Side-chain substitutions in a minibinder designed against Asp3

The target is the accessory Sec system protein Asp3 from Streptococcus.

Target sequence: MTRQLLKKIEWQDVRSGSTYLYGSLLRIEEDGQAILDNERMAPGKPLANFLSRTNYQGNRFSPILPILEAGQTYDVVANLETIPENRYYIQIDFFNRQNETIQSKIFRVGEERFVCPEDTFSYQLTVRSAGCSRLTYRNVTLYHVTQEASEEISLPSASYQKENLPEELDFIRDLIHLEQ

Starting binder sequence: DSEREKKILDYFKKVIKTAKDQGKSIQEIVDLFFAALSKFDDAGLMNYKMIDEAMDILEDYLDEQ

This is the structural model for those sequences.
Amino acid sequence: MTRQLLKKIEWQDVRSGSTYLYGSLLRIEEDGQAILDNERMAPGKPLANFLSRTNYQGNRFSPILPILEAGQTYDVVANLETIPENRYYIQIDFFNRQNETIQSKIFRVGEERFVCPEDTFSYQLTVRSAGCSRLTYRNVTLYHVTQEASEEISLPSASYQKENLPEELDFIRDLIHLEQ
Amino acid sequence: DSEREKKILDYFKKVIKTAKDQGKSIQEIVDLFFAALSKFDDAGLMNYKMIDEAMDILEDYLDEQ
């Protein structure tokens, strides 16, 4: 088993619009870690959200999450702390071209392994409270897991295939226009 | 009270089952589940063990999909 770093997501990579807004105090430390304080962040409350594709209309930044290849295995590693200890979950949602959720997973604290579903067009990752008053965010890191026993010929680069499907992008753009 | 805790956890199972029977999407079911969890927590009816057991229920549902 081998593990290749795809992306380390630090707080400066998080857009302000993807953070829980009211009732929370946010501090950014000199080392770049973020501290989110709230008297009570109720269980289930989204504390940070990361997208694999951006809203075209209001957002000029590249998507935070890396592109995943359907059927491949990945690790997500959460370098977070909460008060009280271990009071967070990681949720990942996979969407098809119609922006329908085709699969959701909830991961416990630390790290977790998952397979990118077939028919995935986009996905999101959400850090959720499990009942805490402080979140210290250092990073969330994604790795690609390579199976050593696999005989299969490597597929072409996922970026070559998935990024260049204009029809899928047109679907997203149509959704953006409807919000107007 | 162990019996009260069991009844509350059975309610979370029922939230999922009822929403599934109504044809709700995965996301709608997750949203309903967390709304219920927040409400019970606000009422002081949840401890951390119960929160974790409720999350196990949701995780099991999601893994079945």

Every structure and every statement about binding below comes from computational prediction, and nothing was measured.

1. The first candidate carries E59N/L62G, and its predicted binding is much weaker than that of the starting design, which remains the template for further substitutions. In binder helix 3, Asn59 rests against target Ile106 and hydrogen-bonds to its backbone, where Glu59 made only a glancing contact. Gly62, however, gives up the leucine's packing against target Ser104 and Ile106. The binder moves, and its Tyr48 loses a hydrogen bond to the backbone of target Gly131. Glycine may loosen the end of the helix, but the two effects are not separated.

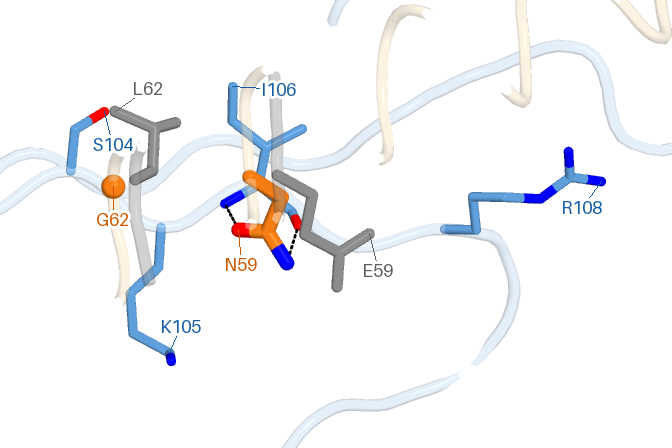
E59N/L62G near target Ser104, Lys105, Ile106 and Arg108, with old side chains in gray, new ones in orange and target residues in blue. Here and below, any dashes link polar atoms that lie close in one sampled model; a bond that most other predictions lack is treated as absent in the text.

2. With S38F/E59M, the candidate scores far below the template. No reliable bound arrangement is predicted, so the new contacts are unknown. Ser38, in binder helix 2, lies just within reach of target Ala42 and Pro43, and a phenyl ring may not fit so close to that loop. Met59 also removes a negative charge from helix 3, and either change could be responsible.

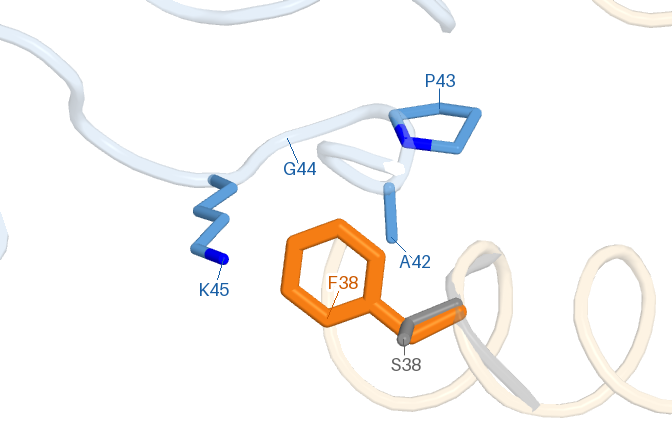
S38F, overlaid on the template's pose, beside target Ala42, Pro43, Gly44 and Lys45.

3. Q27T/V30I gives stronger predicted binding, and this candidate becomes the template. Both positions lie in binder helix 2. Gln27 only brushed target Gln91, Asp93 and Thr101, whereas the shorter Thr27 forms a hydrogen bond with Thr101. Ile30 keeps the valine's light contact with target Gln91 and extends it to Asp93 and Ser104. A well-placed hydroxyl and a slightly larger hydrophobic side chain plausibly fit these target strands better, although neither is tested alone.

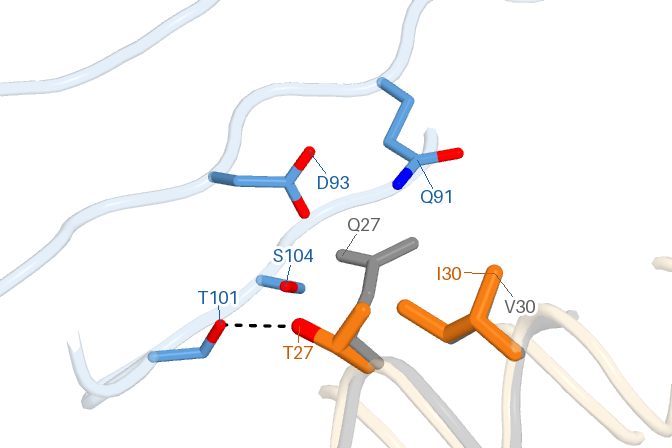
Q27T/V30I with target Gln91, Asp93, Thr101 and Ser104.

4. The L58F/L62K candidate falls far below the template, and its position on the target cannot be predicted with confidence. Both original leucines, in binder helix 3, lie against target Ile106, and Leu62 also meets Ser104. A rigid ring at 58 may crowd this spot, while a lysine at 62 would bring a charge to a nonpolar contact.

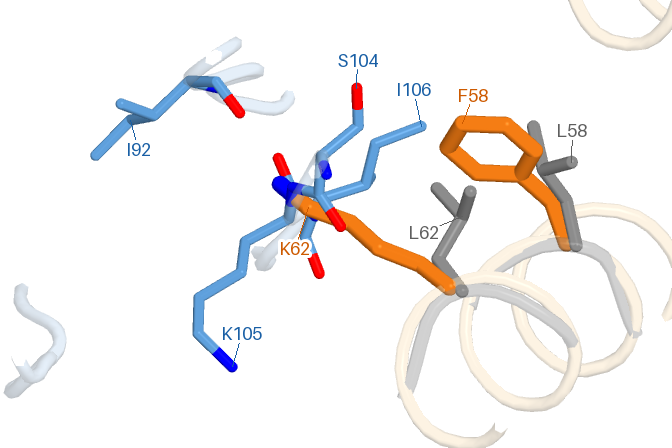
L58F/L62K, overlaid on the template's pose, near target Ile92, Ser104, Lys105 and Ile106.

5. L58A/L62A leaves predicted binding about unchanged, and the template is kept. Ala58 only grazes target Ile106, while Ala62 still sits against it but no longer against Ser104. Binder Met55 also loses its packing with Ile106. Helix 2 appears to compensate: Ile30 meets target Ile106, Asp31 forms a salt bridge with target Arg128, and Ser38 makes a backbone hydrogen bond with target Pro43. The full leucine side chains therefore seem dispensable, so lost bulk at 62 is unlikely to explain the first candidate by itself.

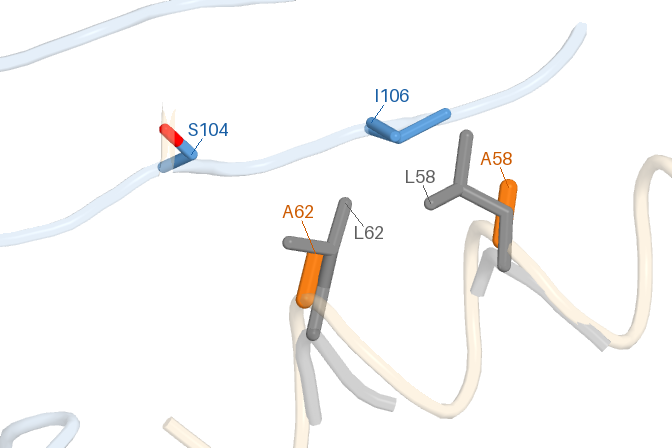
L58A/L62A near target Ser104 and Ile106, with the old binder overlaid on the new pose.

6. For D42N/D60E, predicted binding is stronger, and both substitutions enter the template. Neither original aspartate has a persistent contact with the target. Asn42, in binder helix 2, now lightly touches target Ala42, and Glu60, in helix 3, stays out of the interface. Elsewhere, binder Thr27 settles against target Thr101 and binder Asp31 pairs with target Arg128, while binder Leu62 leaves target Ser104. The benefit may be indirect, perhaps because glutamate suits a helix better than aspartate does.

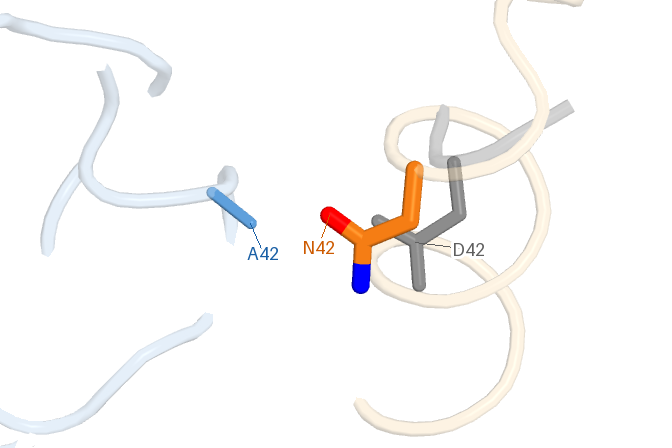
D42N next to target Ala42.

7. The M55D/E59Q candidate scores far below the template. In the current template, helix 3 places Met55 against target Tyr89, with a backbone hydrogen bond to target Arg108, and Glu59 forms a salt bridge with that arginine. Asp55 replaces the nonpolar packing with a hydrogen bond to Tyr89, and the neutral Gln59 merely lies against Arg108. The binder shifts, drawing its Ile26 from target Thr101 and its Ile30 from target Gln91. The new hydrogen bond is probably a poor exchange for a hydrophobic contact and an ion pair.

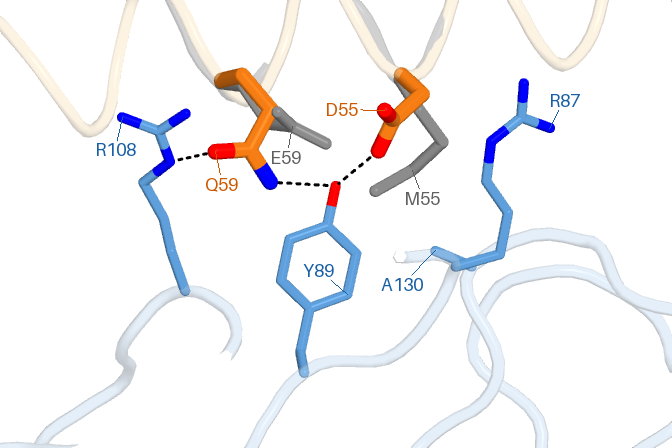
M55D/E59Q with target Arg87, Tyr89, Arg108 and Ala130, the old binder overlaid on the new pose.

8. Predicted binding is much weaker with L58M/E59D, although both changes are conservative. Met58 makes only slight contact with target Ile106. Asp59 retains the salt bridge to target Arg108 but also comes close to the like charge of target Glu111. The binder is displaced, separating its Thr27 from target Thr101 and its Phe34 from target Tyr89. Since reduced packing at 58 was tolerated in the alanine pair, the shorter acid at 59 is a reasonable suspect, though an unproven one.

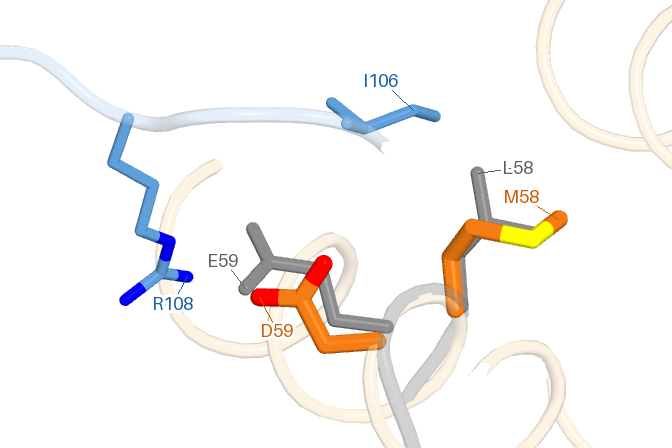
L58M/E59D near target Ile106 and Arg108, with the old binder overlaid on the new pose.

9. F34W/I51T places the candidate well below the template, by a large margin. Phe34, in binder helix 2, nests among target Gly44, Tyr89, Ile106 and Arg128. Trp34 keeps Gly44 and Arg128 and hydrogen-bonds to target Gln91, but no longer packs with Tyr89 or Ile106. Thr51, in helix 3, still meets target Pro43, with less nonpolar surface than isoleucine offers. Binder Thr27 loses its packing, Asp31 its salt bridge and Ser38 its hydrogen bond, which suggests that the larger ring may unseat helix 2.

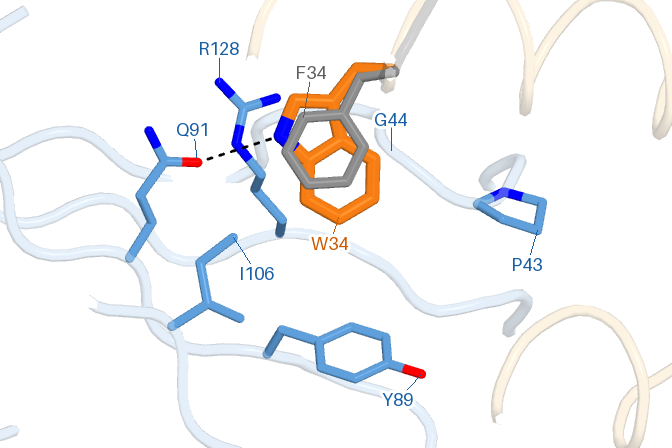
F34W among target Pro43, Gly44, Tyr89, Gln91, Ile106 and Arg128, with the old binder overlaid on the new pose.

10. The candidate with L37F/E59Y has far weaker predicted binding, and no dependable model of the complex emerges. Leu37, in binder helix 2, normally rests on target Pro43, where an aromatic ring may be too bulky. Tyr59 cannot reproduce the glutamate's salt bridge to target Arg108. Either substitution could account for the result.

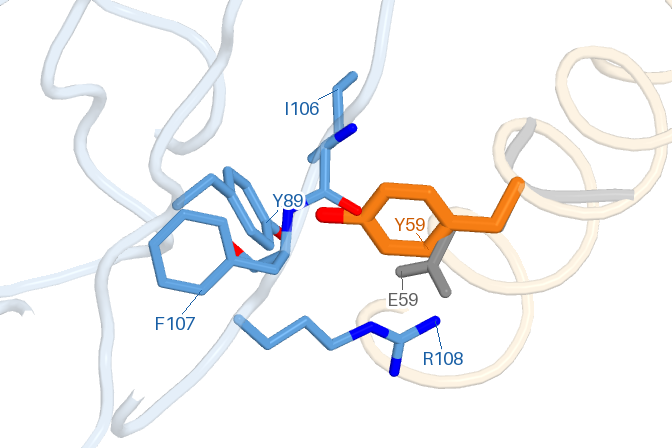
E59Y, overlaid on the template's pose, near target Tyr89, Ile106, Phe107 and Arg108.

11. S38T/D56F scores below the template. Thr38 preserves the serine's hydrogen bond to the backbone of target Pro43. In binder helix 3, Asp56 formed a salt bridge with target Arg108, whereas Phe56 finds no lasting partner. Binder Asp52 takes up a salt bridge with Arg108, which may soften the loss, but binder Thr27 no longer packs with target Thr101 and binder Asp31 parts from target Arg128. Removing the acid is the more evident cost, although the threonine's extra methyl may contribute.

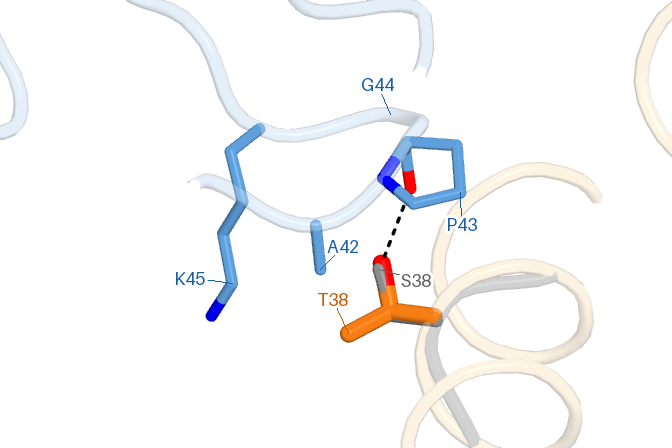
S38T beside target Ala42, Pro43, Gly44 and Lys45, with the old binder overlaid on the new pose.

12. With L58F/L62Y, predicted binding is much weaker, and the binder's placement is uncertain. Aromatic rings replace both leucines that cover target Ile106. Phe58 is shared with the fourth candidate, which had a similar result, while alanines at both positions were tolerated. This end of helix 3 thus seems more sensitive to added bulk than to trimming, though Phe58 is never tested alone.

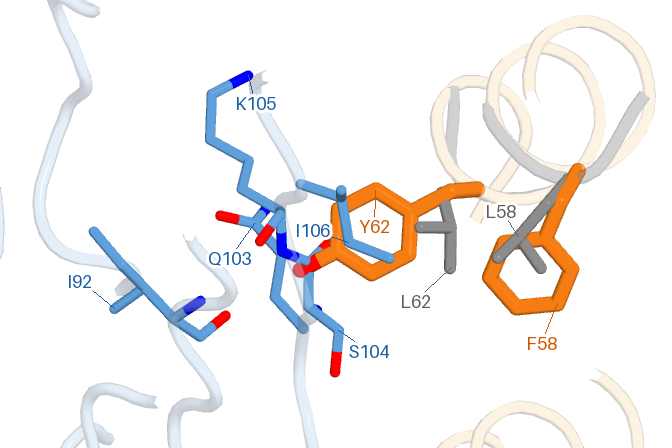
L58F/L62Y, overlaid on the template's pose, near target Ile92, Gln103, Ser104, Lys105 and Ile106.

13. D31E/L37R scores far below the template and yields no trustworthy bound structure. Glu31 keeps the charge with which Asp31 engages target Arg128, but carries it on a longer side chain. Arg37 is the more drastic change, putting a positive charge where leucine lay against target Pro43, near a target surface already rich in arginine. As with Phe37, a larger side chain may simply not fit.

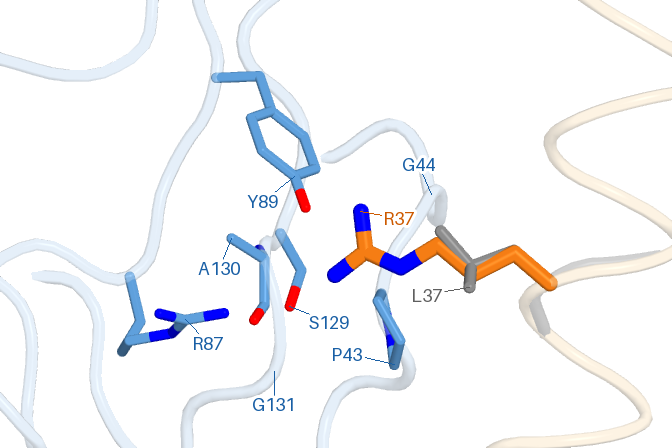
L37R, overlaid on the template's pose, with target Pro43, Gly44, Arg87, Tyr89, Ser129, Ala130 and Gly131.

14. The S2P/K13R candidate scores above the template and replaces it. Both positions belong to binder helix 1, and neither makes sustained contact with the target before or after substitution, so the contacts do not explain the gain. Proline can suit the start of a helix and arginine favors helical structure, which leaves a steadier binder fold as one possibility.

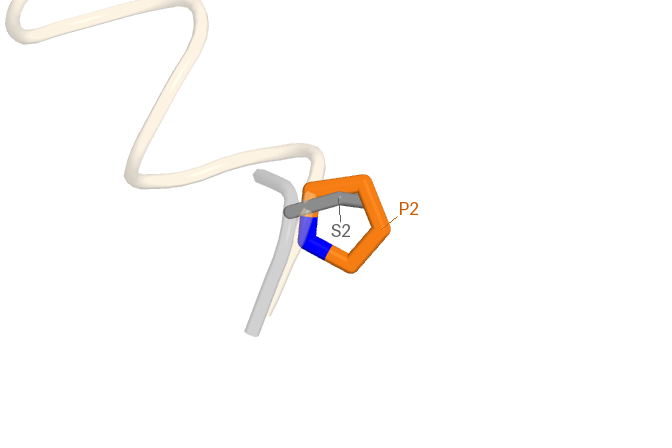
S2P, with no target residue close enough to be drawn.

15. F34K/M55D makes predicted binding far weaker, with no well-defined complex. In the template, binder Phe34 and Met55 both lie against target Tyr89; Phe34 also meets target Gly44, Ile106 and Arg128, and Met55 meets target Arg108. Charged side chains at both positions probably dismantle the nonpolar center of the interface, and Lys34 may also be repelled by Arg128.

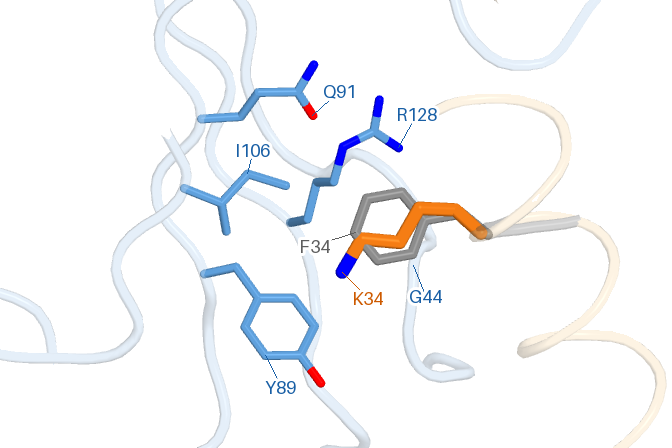
F34K, overlaid on the template's pose, among target Gly44, Tyr89, Gln91, Ile106 and Arg128.

16. Under Y48D/I51W, the candidate scores far below the template. Tyr48, in binder helix 3, lies against target Pro84, Arg87 and Gly131 and hydrogen-bonds to target Arg40 and the Gly131 backbone. Asp48 trades all this for a salt bridge with Arg87. Trp51 keeps the isoleucine's contact with target Pro43 and adds Tyr89 and Ala130, but the binder moves, its Thr27 loses packing with target Asp93 and Thr101, and its Asp31 releases target Arg128. The lost tyrosine and the bulky tryptophan may both contribute.

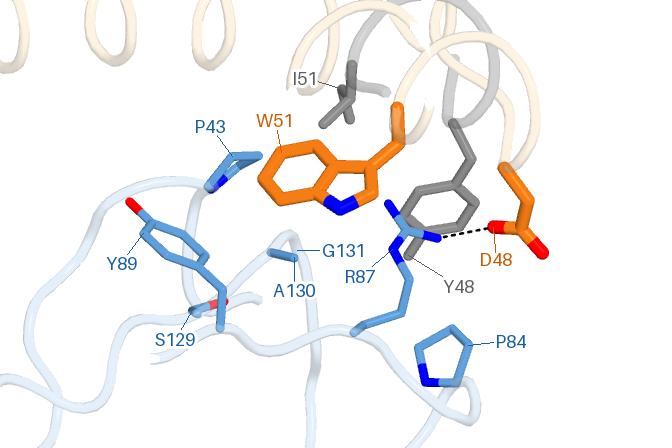
Y48D/I51W with target Pro43, Pro84, Arg87, Tyr89, Ser129, Ala130 and Gly131.

The best design overall is candidate 14, which carries S2P/K13R/Q27T/V30I/D42N/D60E. Its predicted binding is much stronger than that of the starting design, and its interface is modelled with confidence.

Final binder sequence: DPEREKKILDYFRKVIKTAKDQGKSITEIIDLFFAALSKFDNAGLMNYKMIDEAMDILEEYLDEQ

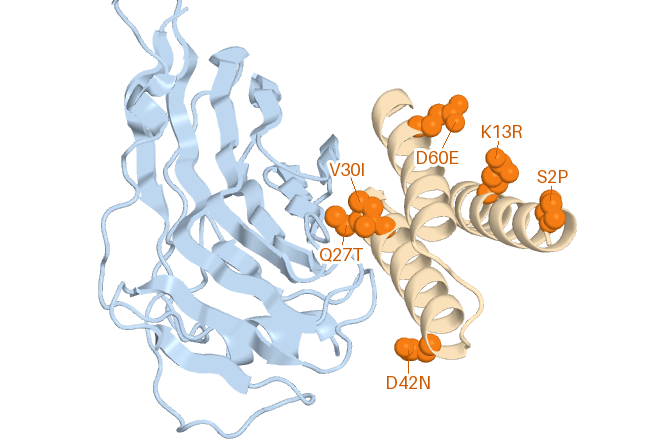
The final complex, with the target in pale blue, the binder in pale orange and side chains that differ from the start as orange spheres.

The predictions favor a binder that presents helices 2 and 3 with a closely fitted nonpolar center: Phe34 and Met55 against target Tyr89, Leu37 and Ile51 against target Pro43, and Ile30, Leu58 and Leu62 against target Ile106. Alanine is tolerated at 58 and 62. At the edges, they favor binder Tyr48, which combines ring packing with hydrogen bonds, a small hydroxyl side chain at 38 by the target Pro43 backbone, and binder Ile26 and Thr27 at target Thr101. Around this center, they favor binder acids facing the target's arginines: Asp31 with Arg128, Asp41 with Arg40, Asp52 with Arg87, and Asp56 and Glu59 with Arg108.

Because substitutions come in pairs and some of these positions are never varied, the individual preferences are inferences. On that basis, the predictions argue against charges in the nonpolar center, larger rings at 34, 37, 38, 51, 58 or 62, removing the ring at 48, and replacing Asp56 or Glu59. They favor keeping the central contacts intact while making modest changes at the rim of the interface or away from it.